Engineer: What surface does this antibody Fv cover?

Analyst: A largely acidic patch of helices and loops on a Bacillota acyl carrier protein, with some exposed hydrophobic side chains.

Engineer: The target sequence is: MTEEVILEKIIALIKKQRSRIDFDITEKTALKDDLGVDSIELVEFVINIEDEFGIDIPDEDVDGMVSMGDMLNYLVKRLNQS

The starting binder, numbered sequentially along each chain, is: VH: QVQLQESGPGLVKPSETLSLTCTVSGFSDNNPSVHWVRQAPGKGLEWLGVIEPGRYITYNTPFTSRLTISVDTSKNQFSLKLSSVTAADTAVYYCARRGPGGQMHWGQGTLVTVSS VL: EIVLTQSPDFQSVTPKEKVTITCRASQSIGIRLHWYQQKPDQSPKLLIKHASTLMSGIPSRFSGSGSGTDFTLTINSLEAEDAATYYCQQNLRSPWTFGQGTKLEIK

Analyst: All structures and binding outcomes here are computed, with no experiments behind them.

Engineer: What is the expected outcome of heavy-chain N30→D + G102→F?

Analyst: Improved binding is predicted, making this the current lead. Position 30 has no steady target contact either way. In CDR-H3, the phenylalanine grazes target D51 and D56, where glycine grazes only D51. Such faint contacts don't explain the gain.

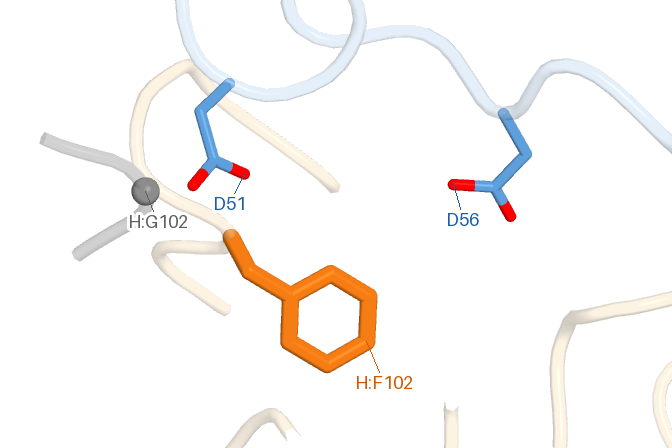
Heavy-chain G102→F near target D51 and D56, with the old residue gray, the new orange and the target blue. Throughout, dashed lines are the polar contacts of just the one model drawn; only those that persist from model to model count as bonds in the text.

Engineer: Is heavy-chain V34→W + light-chain G30→T an improvement on that?

Analyst: Yes, a large predicted improvement, and both replacements carry forward. Heavy-chain position 34 makes no steady contact before or after. In CDR-L1, threonine rests against target V43, where glycine has no lasting contact. Covering that hydrophobic side chain may help, though neither replacement is tested alone.

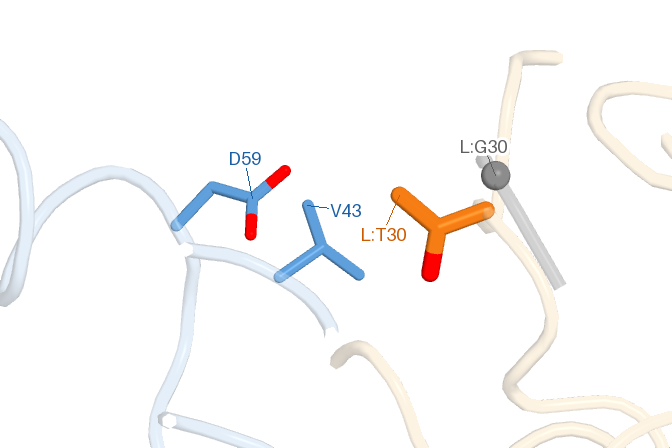
Light-chain G30→T near target V43 and D59.

Engineer: How does heavy-chain G54→Q + light-chain W96→F change binding?

Analyst: It sharply erodes predicted binding. Glutamine presses against target R78 and Q81, which glycine only skims. Phenylalanine touches target D56 and P58 but lacks tryptophan's ring NH, so a hydrogen bond to D56 disappears.

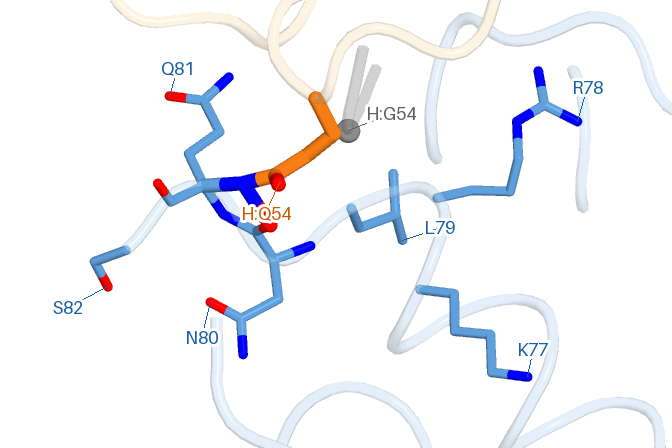
Heavy-chain G54→Q near target R78 and Q81, with the old binder laid onto the new pose.

Engineer: Suppose the current lead takes heavy-chain P53→V + G54→Y.

Analyst: Binding would be expected to weaken greatly. The original CDR-H2 proline sits against target I55, and the glycine brushes target R78 through Q81. The variant has no reliable pose; the loop's shape may depend on that proline–glycine pair.

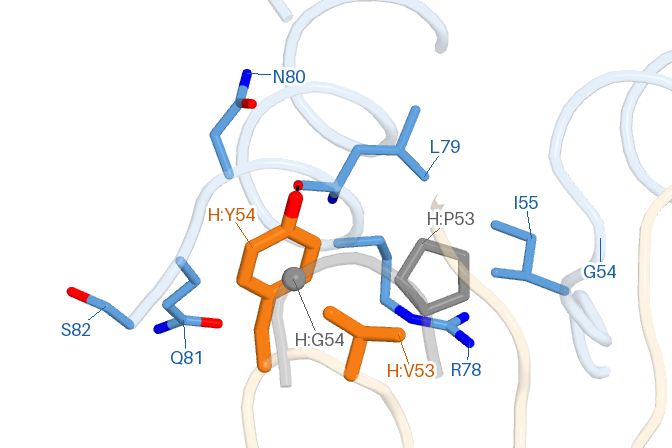
Heavy-chain P53→V + G54→Y near target I55, R78 and L79.

Engineer: What does heavy-chain R98→I + light-chain L92→F do to the interaction?

Analyst: It loosens the modelled interaction severely, leaving placement uncertain. The leucine only grazes the target, but the arginine pairs with target D56 and hydrogen-bonds to the target I55 backbone. Isoleucine's side chain can do neither.

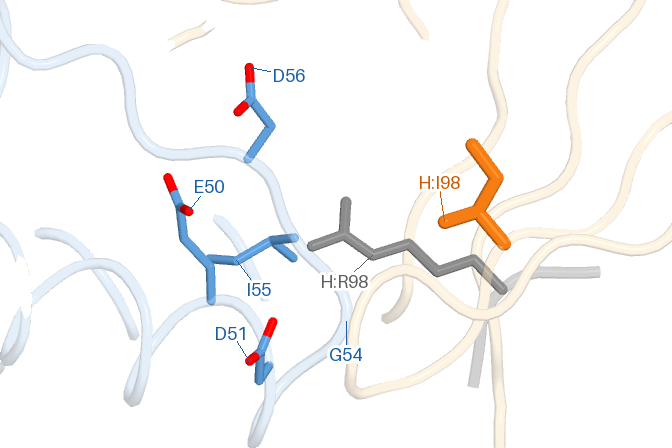
Heavy-chain R98→I near target I55 and D56.

Engineer: Does heavy-chain R55→D + light-chain N91→L make the association less stable?

Analyst: Yes, much less stable in the prediction. Position 55 stays marginal, near target Q81. Leucine loses asparagine's hydrogen bond to target D56, while heavy-chain E52 comes close to that same acid, possibly adding repulsion.

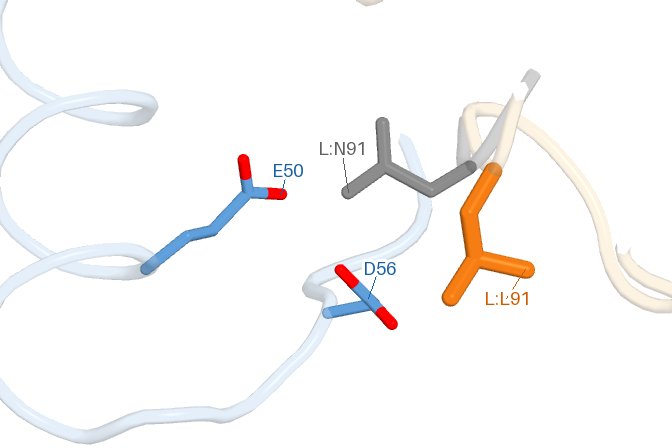
Light-chain N91→L near target E50 and D56.

Engineer: What should we expect from heavy-chain D30→N + F102→G?

Analyst: Greatly diminished binding is expected. Reversing the first step supports keeping that pair, but the contacts again offer no reason: position 30 stays unengaged, and position 102 still skims target D51.

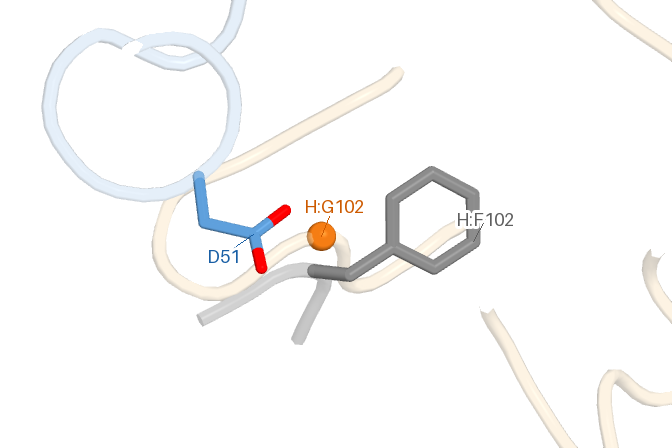
Heavy-chain F102→G near target D51.

Engineer: Does heavy-chain G54→Y + light-chain N91→H improve on the current lead?

Analyst: No, it's a predicted step backward. Tyrosine turns a glancing contact with target L79 into packing, and histidine preserves asparagine's hydrogen bond to target D56. However, light-chain R32 loses its salt bridge to target D59, which may contribute.

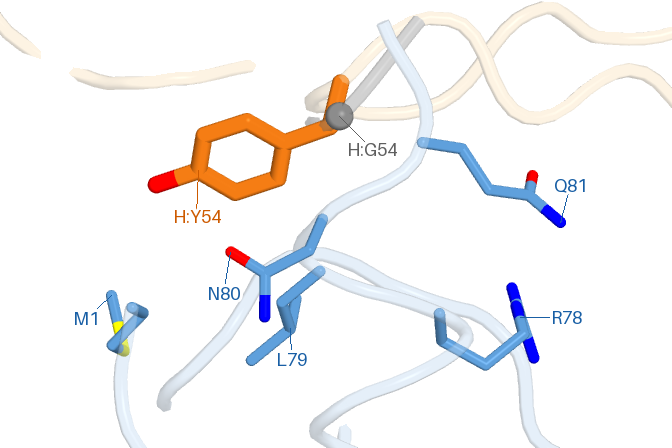
Heavy-chain G54→Y near target R78, L79 and Q81.

Engineer: How does heavy-chain G54→N + light-chain H50→L affect binding?

Analyst: It erodes computed binding badly. The original glycine lies near the target's C-terminus, and the CDR-L2 histidine covers target I47. With no dependable pose for the variant, the cause remains unclear.

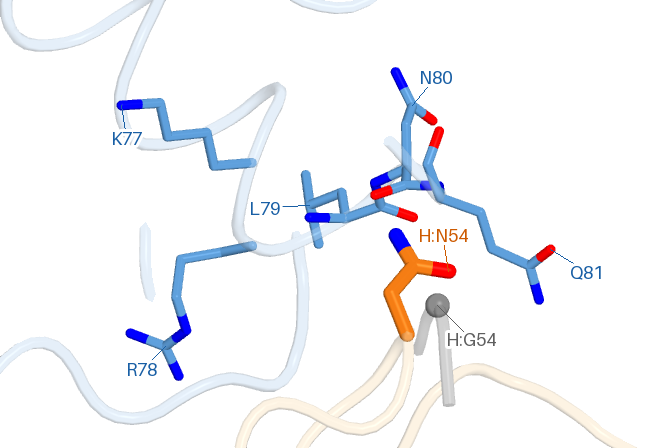
Heavy-chain G54→N near target R78 through Q81.

Engineer: What would happen with heavy-chain P53→T + light-chain T30→P?

Analyst: Predicted binding would fall steeply. Light-chain position 30 still meets target V43, but heavy-chain position 53 trades packing against target I55 for faint contacts with L79 and Q81. Proline's ring may suit that hydrophobic spot better.

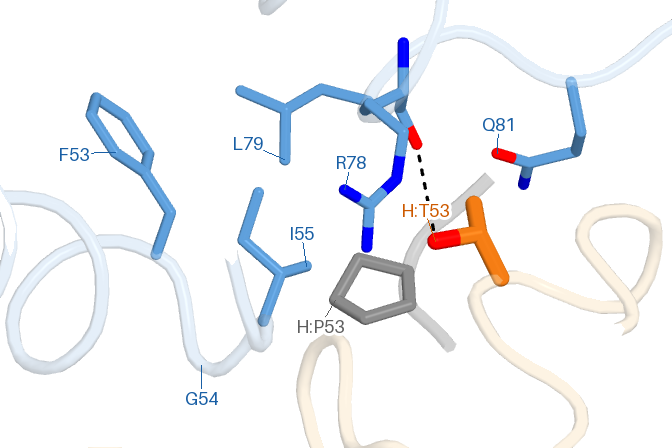
Heavy-chain P53→T near target I55, L79 and Q81.

Engineer: What does light-chain R32→S + R93→G do?

Analyst: It greatly loosens the predicted interaction, and no convincing pose emerges. In the current lead, R32 forms salt bridges with target E50 and D59, and R93 with target E60. The step removes two positive charges facing an acidic surface.

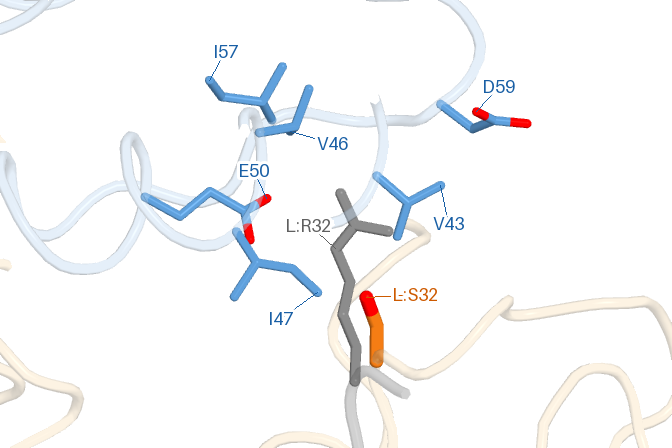
Light-chain R32→S near target I47, E50 and D59.

Engineer: Does heavy-chain S33→G + G54→A destabilize the association?

Analyst: Yes, the modelled association becomes less stable. Position 33 still grazes target G54, and alanine firms up contact with target Q81. The cost may lie elsewhere, as light-chain R32 loses its bridge to target D59.

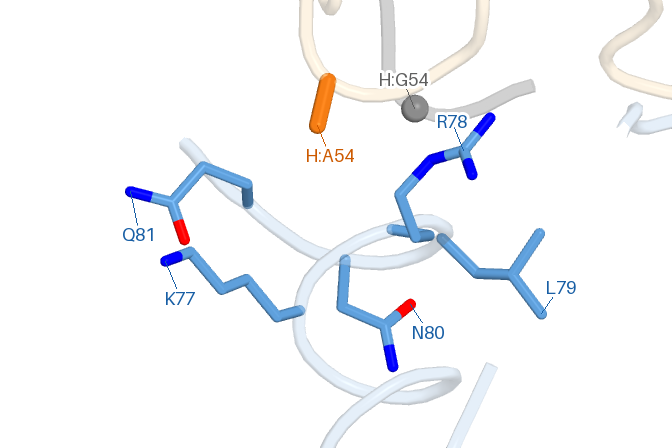
Heavy-chain G54→A near target L79 and Q81.

Engineer: What is the outlook for heavy-chain F102→Y + light-chain T30→S?

Analyst: Predicted binding is much weaker. Either aromatic ring only brushes target D51, while serine loses threonine's contact with target V43. That suggests threonine's methyl group matters, although the tyrosine could share responsibility.

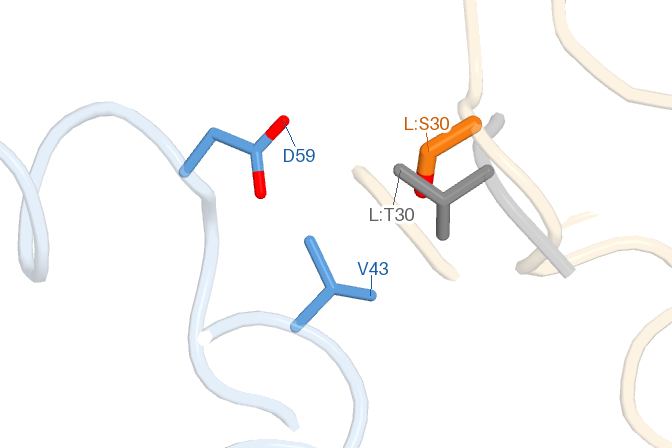
Light-chain T30→S near target V43 and D59.

Engineer: Is heavy-chain S33→I + light-chain K49→R an improvement?

Analyst: No, it's a large predicted setback. Arginine keeps lysine's salt bridge to target D51. Isoleucine lies against target G54 and I55, where serine hardly reaches, but heavy-chain E52 loses its I55 contact and approaches target D56. The added bulk may disturb its neighbors.

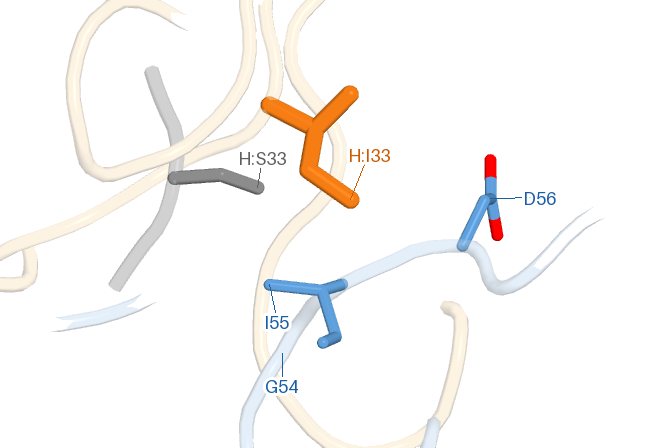
Heavy-chain S33→I near target G54, I55 and D56.

Engineer: How does light-chain L92→S + W96→E change binding?

Analyst: It boosts predicted binding strongly and becomes the current lead. Where leucine skims target P58 and D59, serine hydrogen-bonds to D59, and its backbone bonds to the backbones of target D59 and E60. Glutamate gives up tryptophan's bond to target D56 and has no steady contact. The pose shifts, and heavy-chain R55 gains a salt bridge to target E60. The smaller serine may let CDR-L3 settle closer, but the two effects can't be separated.

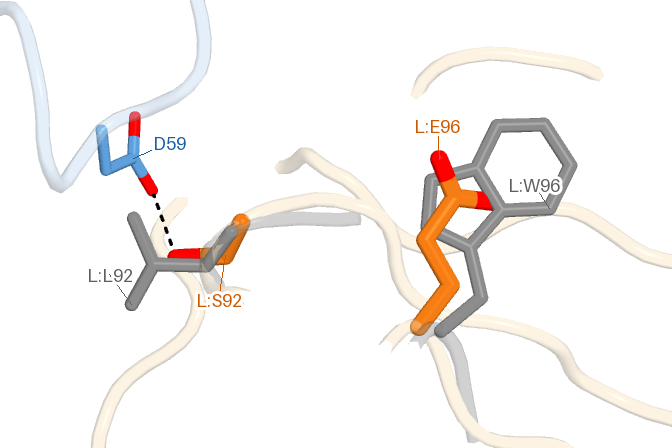
Light-chain L92→S + W96→E near target D59, with the old binder laid onto the new pose.

Engineer: Suppose we add heavy-chain R55→D + light-chain S92→Y.

Analyst: Binding would be expected to weaken drastically, with no trustworthy pose. R55 now pairs with target E60 and D61, which aspartate would likely repel. Tyrosine may also be too large for serine's close fit against target D59.

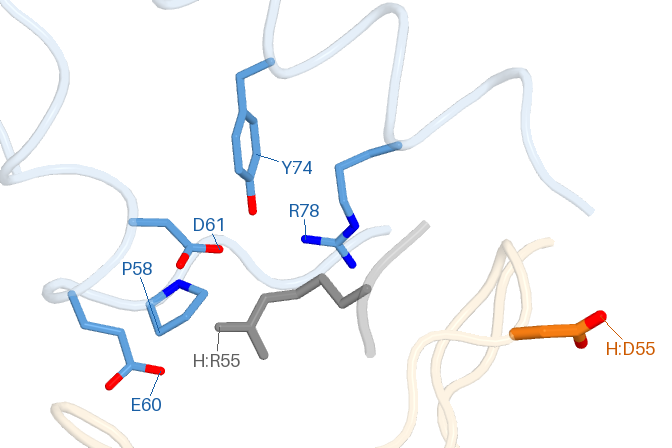
Heavy-chain R55→D near target E60, D61 and R78, with the variant laid onto the earlier pose.

Engineer: What does light-chain R32→S + S94→N do to the interaction?

Analyst: It loosens the computed interaction greatly, leaving the pose unresolved. Serine cannot reproduce arginine's bridges to target E50 and D59, and asparagine may disturb the hydrogen bonds from S94 to target E60.

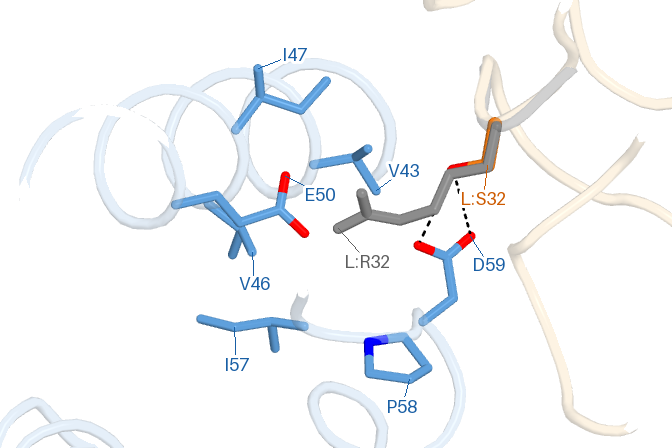
Light-chain R32→S near target E50, I57 and D59.

Engineer: Does heavy-chain R98→L + light-chain R32→K make the association less stable?

Analyst: Yes, far less stable by prediction, with no clear pose. Leucine cannot keep the salt bridge to target D56. Lysine retains the charge but may not span target E50, D59 and the I57 backbone as arginine's broad tip does.

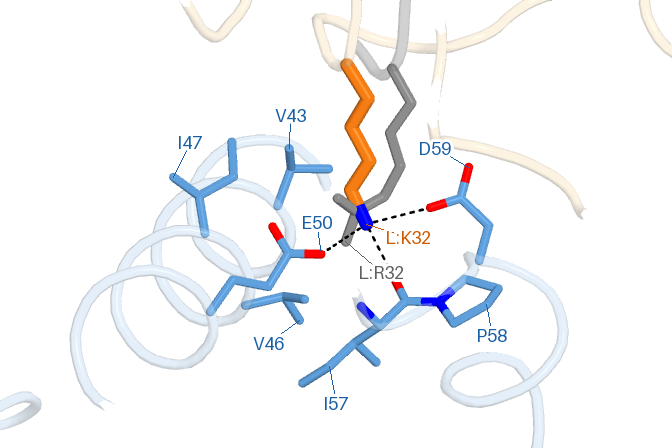
Light-chain R32→K near target E50, I57 and D59.

Engineer: Which design ranks best overall?

Analyst: The one combining heavy-chain N30→D + V34→W + G102→F with light-chain G30→T + L92→S + W96→E. Its interface is confidently modelled, and its predicted binding far exceeds the start's.

Its sequence is: VH: QVQLQESGPGLVKPSETLSLTCTVSGFSDDNPSWHWVRQAPGKGLEWLGVIEPGRYITYNTPFTSRLTISVDTSKNQFSLKLSSVTAADTAVYYCARRGPGFQMHWGQGTLVTVSS VL: EIVLTQSPDFQSVTPKEKVTITCRASQSITIRLHWYQQKPDQSPKLLIKHASTLMSGIPSRFSGSGSGTDFTLTINSLEAEDAATYYCQQNSRSPETFGQGTKLEIK

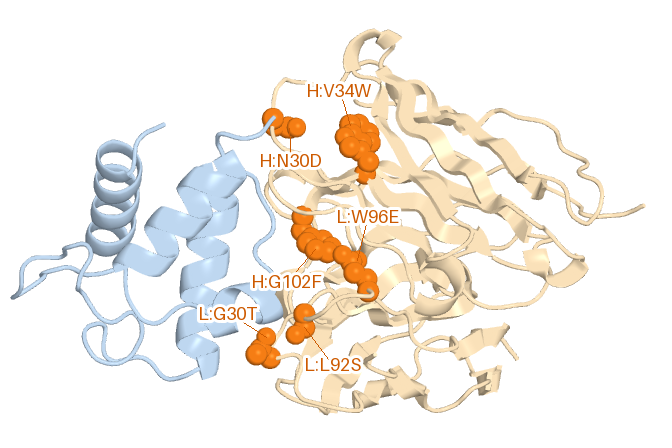
The final complex, with the target pale blue, the binder pale orange and side chains differing from the start as orange spheres.

Engineer: So what does this target want from a binder?

Analyst: The predictions favor arginines facing its acids: light-chain R32 at target E50 and D59, light-chain R93 at target D63, heavy-chain R98 at target D56, and heavy-chain R55 at target E60 and D61. They favor small hydrogen-bonding residues at light-chain 92 and 94, beside target D59 and E60. Light-chain T30 covers target V43, while light-chain I31 and H50 cover target I47. Heavy-chain D30 and F102 are favored together, for unclear reasons.

Paired replacements leave individual blame uncertain, but the predictions argue against removing those arginines, replacing heavy-chain P53 or G54, or putting bulk at light-chain 92.